Changes to a minibinder against a Nitrospira DUF5753 domain-containing protein

The target is a DUF5753 domain-containing protein from Nitrospira.

Target sequence: MTTYPPFDALRACIREVRAQGHVVTAPALAKPRFRAVAETVLGPMIRHAANVLLLEGVSASPIIELDVDLPHVAISLDGYAMGIYFWPSSDPDSIQWAVQSAGEYGQIHTVAYHALPPSRLASLVERTIEELFLRSVKRQELPTGERERIRAI

Starting binder: MEREVFEEMVRKYGLSRFEAFQIIKAIEERAEPGEFEEALRELRRELERGNPSLASRLRAFLRRVRGR

Here is the predicted structure of the unmutated complex.
């Protein structure tokens, strides 16, 4: 039984305002929305990525911390002290993510959830892990003298 | 210096890697131009003092700047 109108004009208005970049979603929904995405998409994907890495002999740990003050989901490349972290933005319609590498701190990226369907999120995770892994291999190839000289300065 | 500060927060004070990362980024975001390195030096000096309350103070700072 559909006894009430769908309010299509109202829905279109809200969507248009959101498309213009205004925050219209209630701020209190930021953490619940992140939790929903983490439980249904991001967490399973991170566990899968960690399993793929372990099957190839690369030590990786999935991190899923949703019942803490700062909720986050991450994958750590244990032997390289590197990771990719995801956490809720203050904007309820966006997620934040960054790369953490020993001694280097990546830029924080803010991305709207609607711009990250599961396939794009999977590509982001894969490309970022690939980049971190290749970067760590290149570091092992650098001459020790150059690294020591740079650190000493 | 950022790496040394990061690793000391994790190793000596038991902060998670995520917490340490967020603390450094919050300091960077709040620092005036040219003040970031000095703020890190001050944090390093506090870490070297070994004050047992520092971890809880850093968590409180992070909660204030990143939290609800």
């Amino acid at each position: 039984m559909t006894t009430y109108p769908p309010f299509d004009a109202l829905r279109a208005c809200i969507r248009e305002v959101r498309a213009q970049g205004h925050v219209v979603t209630a701020p209190a929904l930021a953490k619940p929305r992140f939790r929903a995405v983490a439980e249904t998409v991001l967490g399973p994907m991170i566990r899968h990525a960690a399993n793929v890495l372990l099957l190839e002999g690369v030590s990786a740990s999935p991190i899923i911390e949703l019942d803490v003050d700062l909720p986050h989901v991450a994958i750590s490349l244990d032997g390289y002290a590197m990771g990719i972290y995801f956490w809720p933005s203050s904007d309820p319609d966006s997620i934040q993510w960054a790369v953490q590498s020993a001694g280097e701190y990546g830029q924080i990226h803010t991305v709207a959830y609607h711009a990250l369907p599961p396939s794009r999120l999977a590509s982001l995770v894969e490309r970022t892990i690939e980049e971190l892994f290749l970067r760590s291999v290149k570091r092992q190839e650098l001459p020790t003298g150059e690294r020591e000289r740079i650190r000493a300065i | 210096m950022e790496r040394e500060v990061f690793e000391e927060m994790v190793r000596k004070y038991g902060l998670s890697r995520f917490e340490a990362f967020q603390i450094i980024k919050a300091i960077e975001e709040r620092a005036e131009p040219g003040e970031f390195e000095e703020a890190l030096r001050e944090l390093r000096r506090e870490l070297e003092r070994g004050n047992p309350s520092l971890a809880s103070r850093l968590r409180a700072f992070l909660r204030r700047v990143r939290g609800r």

All structures and effects described here come from a prediction model, not from measurement, and real binding may differ.

Variant 1. The binder changes are F to L at position 6, Q to F at 22 and L to V at 58. F6 rests against target Q100 and Y105, Q22 lies on target W87, and L58 has no steady partner on the target. The calculation disfavors the variant and cannot place it reliably. A smaller side chain at 6 or crowding near W87 could be responsible, but neither is tested alone.

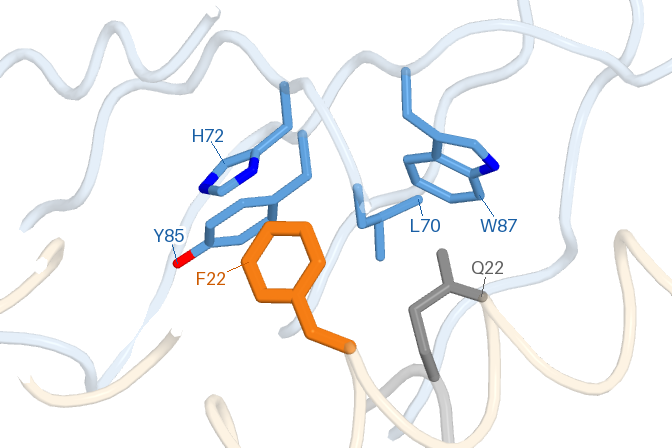
Q to F at binder position 22, with the old side chain gray, the new one orange, and target L70, H72, Y85 and W87 blue. Dashes in these pictures mark polar contacts in a single prediction; the text follows the consensus of the predictions, so the two can differ.

Variant 2. Next come F to R at position 6, F to D at 21 and L to A at 62. Binder F6 touches target Q100 and Y105, F21 sits against target W87, A98, Q100 and Y105, and L62 meets target L70. Computed binding goes down, and no dependable pose emerges. Three hydrophobic contacts are altered at once, and a carboxylate at 21 is probably a poor match for so aromatic a surface.

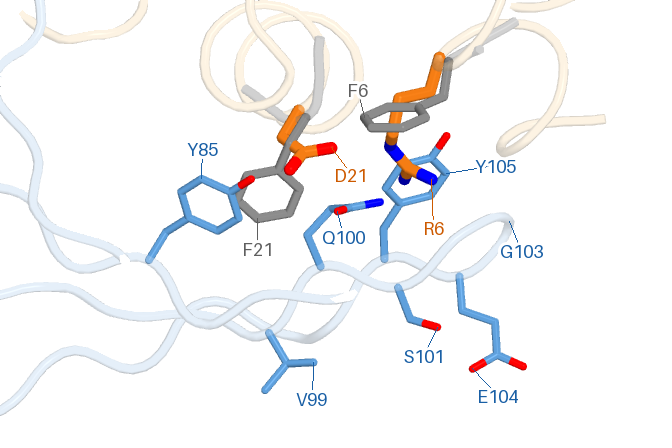
F to D at 21 and F to R at 6, laid onto the incumbent's pose, near target Y85, Q100 and Y105.

Variant 3. This one combines E to R at position 2, F to S at 21 and Q to F at 22. Binder E2 lies against target Y105 and hydrogen-bonds to it through its own backbone, while F21 and Q22 share target W87. The variant is inferior by the score, with an uncertain placement. Serine cannot cover the surface that F21 does, and a ring one position along evidently does not rescue the combination.

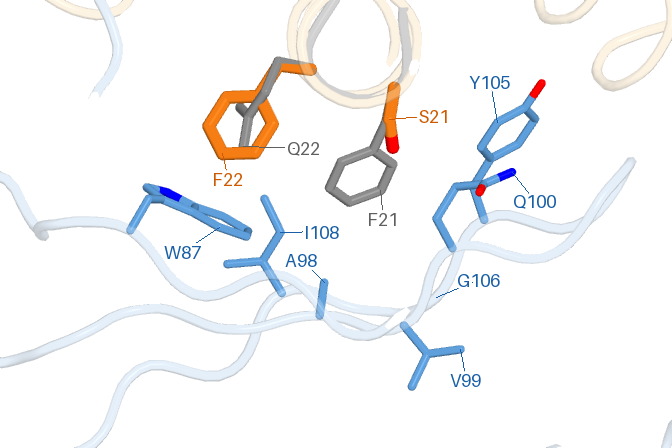
F to S at 21 and Q to F at 22, superposed on the incumbent's pose, with target W87, A98, Q100 and Y105.

Variant 4. The changes are R to P at position 17, K to Q at 25 and E to N at 35. Binder R17 grazes target A81 and Y85, and E35 makes no lasting target contact. K25 hydrogen-bonds to the backbone of target G106 and leans on target I108. Predicted binding is reduced, and the model settles on no clear arrangement. Proline may disturb the binder's second helix, or glutamine may fail to keep the bond to G106.

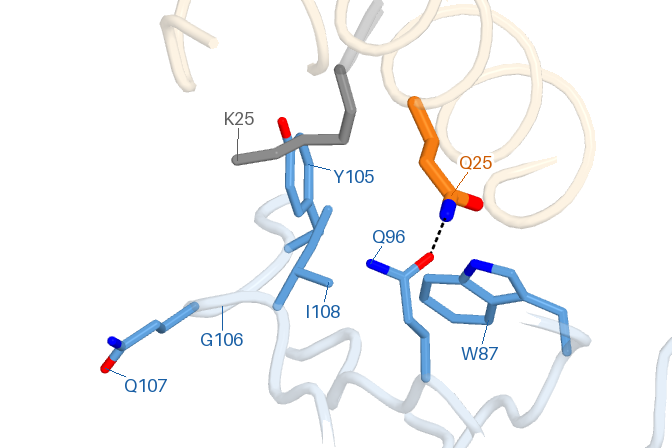
K to Q at 25, beside target W87, Y105, G106 and I108.

Variant 5. F to Y at position 18 is paired with K to Q at 25. Binder F18 nestles among target L70, H72, Y85 and W87, and K25 holds target G106 and I108. The pair is predicted to be deleterious, again without a trustworthy pose. The added hydroxyl may lack room or a partner, although the glutamine, shared with variant 4, is just as plausible a cause.

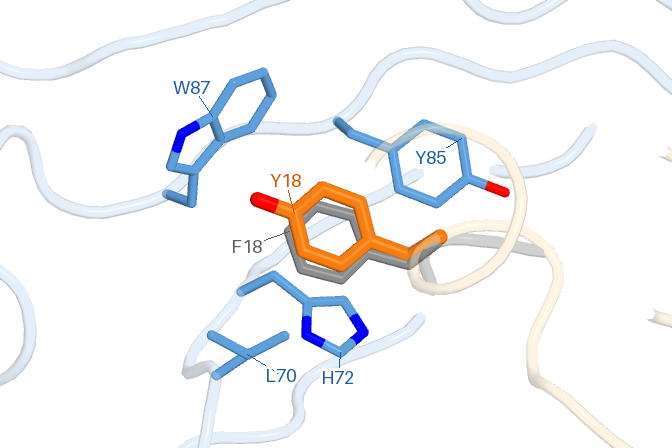
F to Y at 18, laid onto the incumbent's pose, among target L70, H72, Y85 and W87.

Variant 6. Here the binder takes K to N at position 25 and E to H at 28. K25 contacts target G106 and I108, whereas E28 has no steady hold on the target. The calculation strongly favors this variant, and it becomes the incumbent. N25 keeps both of lysine's contacts, and H28 now lies against target Y105 and G106. The pose shifts: binder E2 hydrogen-bonds to the backbone of target G103, and R3 to that of target G79 while resting on Y80. Binder L62 leaves target L70. A shorter polar side chain and a new ring probably let the helix sit better against this loop, though their shares cannot be separated.

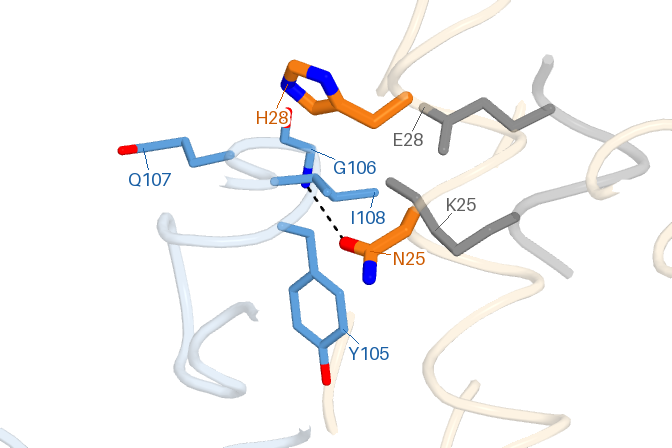
K to N at 25 and E to H at 28, along target Y105, G106, Q107 and I108.

Variant 7. With N25 and H28 carried forward, the changes are I to L at position 24 and R to K at 63. Binder I24 touches target Y105, and R63 has no steady target contact in this incumbent. Computed binding drops sharply. Yet L24 still meets Y105 and K63 remains free. Binder N25 and H28 even add contacts with Y105, and L62 returns to target L70. The contacts do not explain the loss.

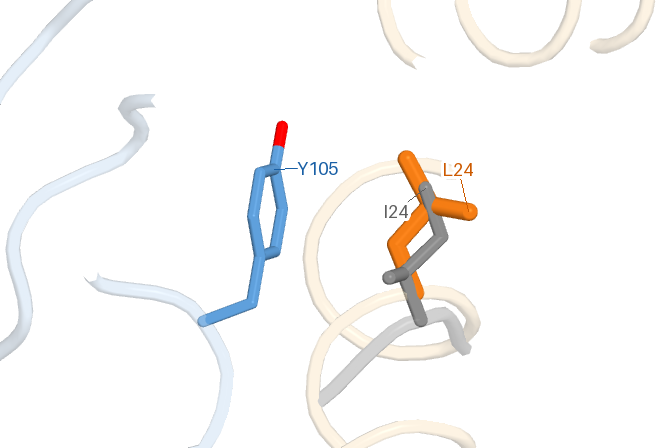
I to L at 24, next to target Y105.

Variant 8. This variant carries E to Q at position 2, F to L at 6 and E to F at 29. Binder E2 bonds to the target G103 backbone and lies on Y105, F6 now rests on target A81 and Q100, and E29 only brushes target I108. It is far inferior by the score and cannot be positioned with confidence. Leucine at 6 also appeared in variant 1, which suggests, without proving, that the flat ring matters there.

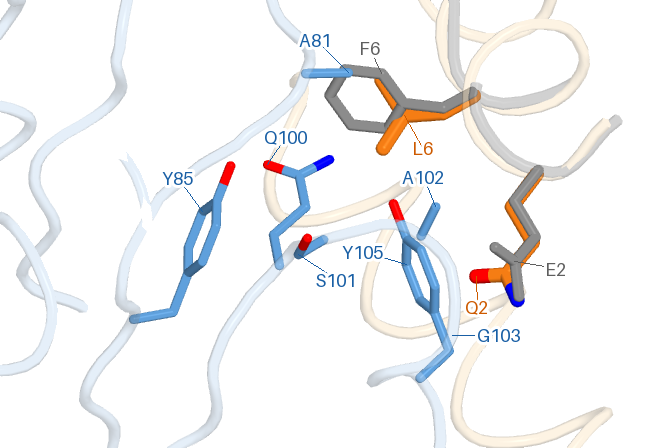
F to L at 6 and E to Q at 2, overlaid on the incumbent's pose, near target A81, Q100, G103 and Y105.

Variant 9. F to I at position 6 comes with R to E at 11. Binder F6 contacts target A81 and Q100, and R11 has no regular target partner. Predicted binding is reduced. I6 meets target Y105 instead, E11 stays unengaged, and the pose moves. Binder R17 gains target Y80 and H28 bonds to the Y105 backbone, but E2 loses target G103 and R3 loses target G79 and Y80. Isoleucine may seat the first helix less well than phenylalanine does.

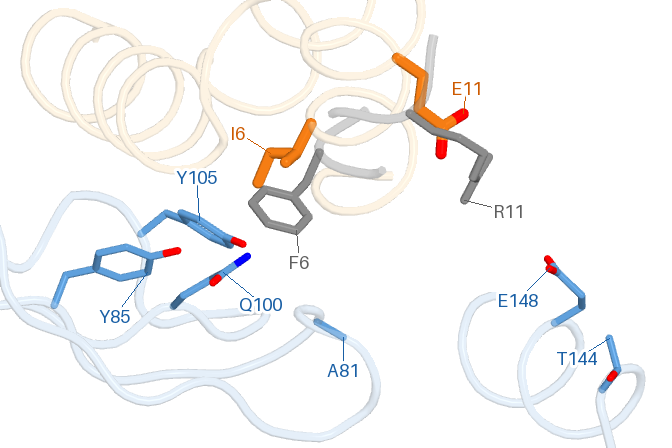
F to I at 6 and R to E at 11, with target A81, Y85, Q100 and Y105.

Variant 10. The changes are R to D at position 17 and R to Y at 68. Binder R17 skims target I63, S76, A81 and Y85, and the terminal R68 skims target K31, D69 and S90. The variant is strongly disfavored by the calculation. D17 only grazes Y85, while Y68 settles on K31. In the shifted pose binder H28 hydrogen-bonds to target Y105, but the links from E2 and R3 to target G103, G79 and Y80 disappear. An acid at 17 may be repelled by nearby target D78.

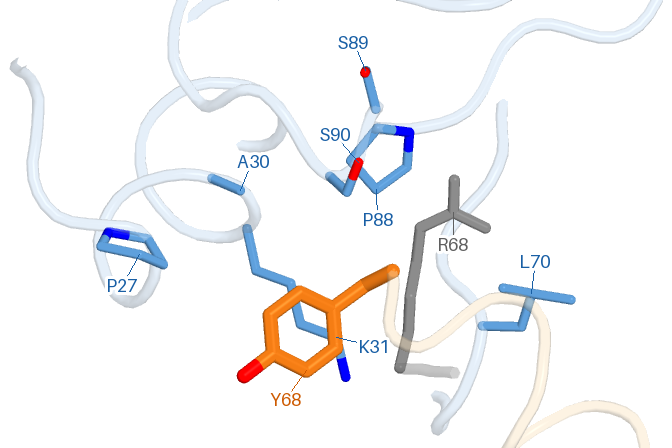
R to Y at 68, near target K31, L70 and S90.

Variant 11. R to I at position 17 is joined by H to T at 28. Binder R17 lightly touches the target around S76, and H28 covers target Y105 and G106. Computed binding goes down a long way, with no reliable pose. Threonine probably cannot replace the ring, and two beta-branched residues may also weaken the helix.

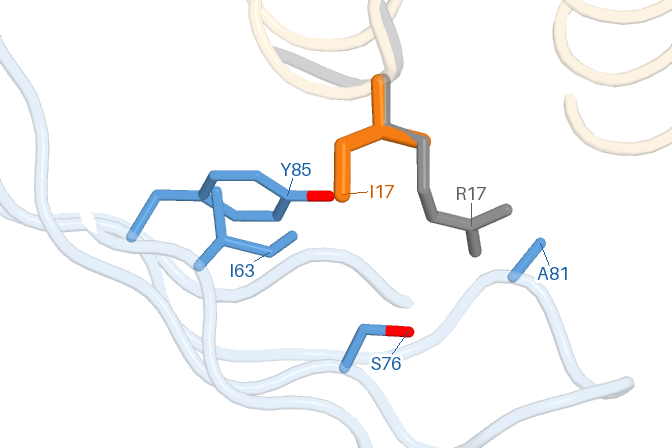
R to I at 17, laid onto the incumbent's pose, facing target I63, S76, A81 and Y85.

Variant 12. Three arginines change: R to K at position 17, R to M at 66 and R to Q at 68. Each touches the target only faintly, R17 around S76, R66 at L70 and I108, and R68 at K31, D69 and S90. Predicted binding is improved, and this is the new incumbent. K17 forms a hydrogen bond to target S76 and a salt bridge with target D78. M66 rests on target L70, as L62 does once more, while Q68 just grazes target S90. Lysine's compact charged tip seems to fit where arginine did not engage, and methionine suits a leucine partner, so either or both may account for the gain.

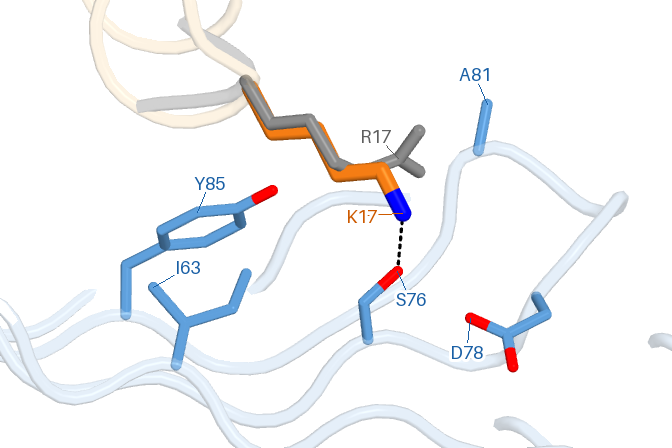
R to K at 17, with target I63, S76, D78, A81 and Y85.

Variant 13. On the incumbent that now includes K17, M66 and Q68, the changes are K to W at position 17 and Q to L at 22. Binder K17 bonds to target S76 and D78, and Q22 lies on target W87. The combination is predicted to be highly deleterious. W17 moves onto target Y85 and Q100, and L22 keeps W87. As the pose shifts, binder F21 adds target G106 and I108, while E2 trades its bond to target G103 for one to Y105 and R3 loses target G79 and Y80. The added hydrophobic contact apparently does not repay the lost polar links.

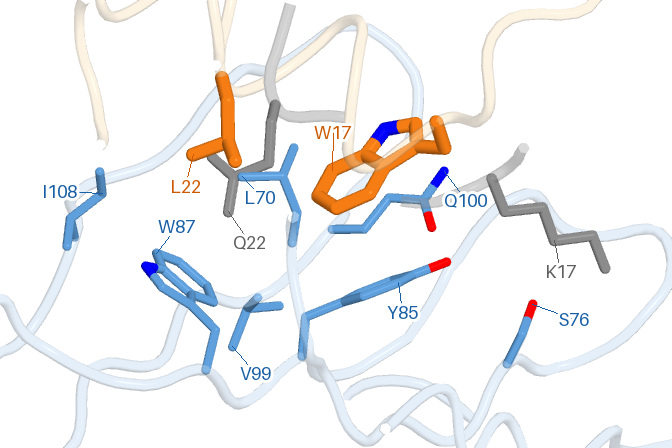
K to W at 17 and Q to L at 22, near target S76, Y85, W87 and Q100.

Variant 14. This variant has E to G at position 2, Q to M at 22 and H to T at 28. Binder E2 engages target G103 and Y105, Q22 target W87, and H28 target Y105 and G106. By the score it is much inferior. M22 retains W87, but G2 and T28 hardly reach their predecessors' partners. Binder R3 also loses target G79 and Y80, and K17 its salt bridge to target D78. Trimming two side chains that meet Y105 probably loosens the wider interface.

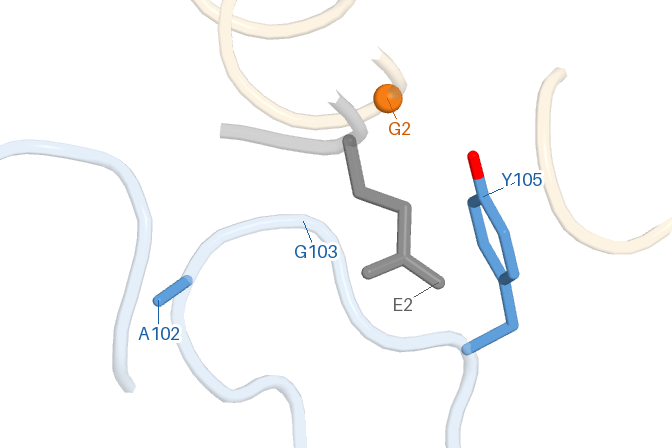
E to G at 2, beside target A102, G103 and Y105.

Variant 15. K to E at position 17 is combined with N to D at 25. Binder K17 pairs with target S76 and D78, and N25 bonds to the target G106 backbone and touches I108. Predicted binding is greatly reduced, and the placement becomes uncertain. Glutamate would face the like charge of D78, and aspartate lacks asparagine's hydrogen-bond-donating amide, so both are plausible causes.

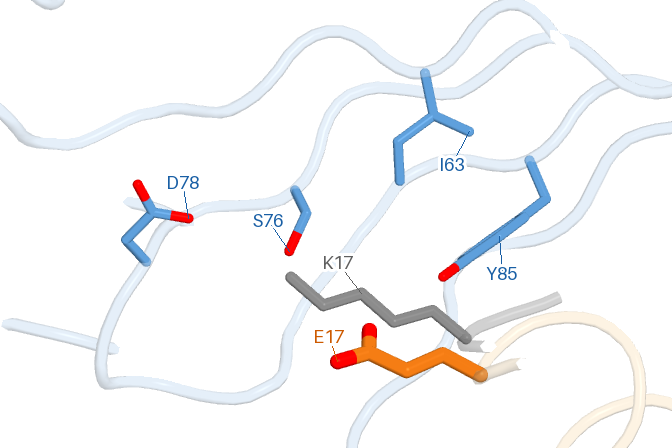
K to E at 17, with target I63, S76, D78 and Y85.

Variant 16. The changes are E to I at position 2 and F to L at 18. Binder E2 contacts target G103 and Y105, and F18 sits among target L70, H72, Y85 and W87. The calculation heavily disfavors the pair and finds no convincing pose. Isoleucine's side chain cannot hydrogen-bond, and leucine likely fills the aromatic site less completely.

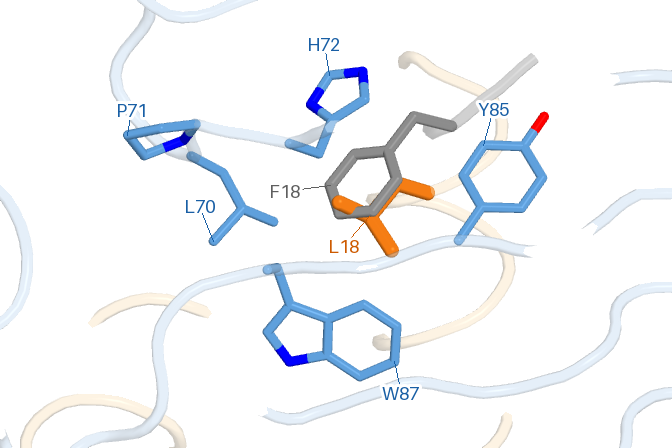
F to L at 18, among target L70, P71, H72, Y85 and W87.

The best design overall is variant 12, with N25, H28, K17, M66 and Q68. It is far superior to the start by the score, and its interface is predicted with confidence.

Final binder: MEREVFEEMVRKYGLSKFEAFQIINAIHERAEPGEFEEALRELRRELERGNPSLASRLRAFLRRVMGQ

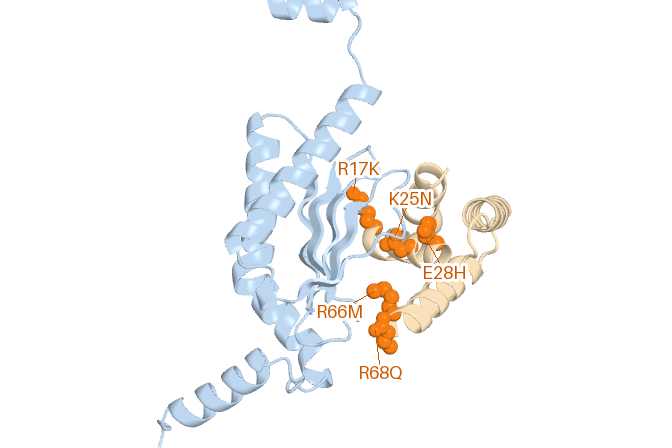
The final complex, with the target pale blue, the binder pale orange and the side chains that differ from the start as orange spheres.

The predictions favor a binder that lays its second helix against the target's strands, with phenylalanines at 18 and 21 covering target Y85 and W87. Binder Q22 also touches W87, I24 and a ring at 28 meet target Y105, and a short, neutral amide at 25 bonds to the target G106 backbone.

Around that core, they favor lysine at 17 for target S76 and D78, and hydrophobic side chains at 62 and 66 for target L70, with binder R63 pairing with target D69. On the first helix, F6 rests on target A81 and Q100, while E2 and R3 bond to the backbones of target G103 and G79, although R3 lies near the like charge of target R139.

The calculation disfavors variants that replace the phenylalanines, put an acid at 17 or 25, shrink H28, or gain hydrophobic contact while losing the polar anchors. Because every variant changes several residues together, these preferences for individual positions remain inferences.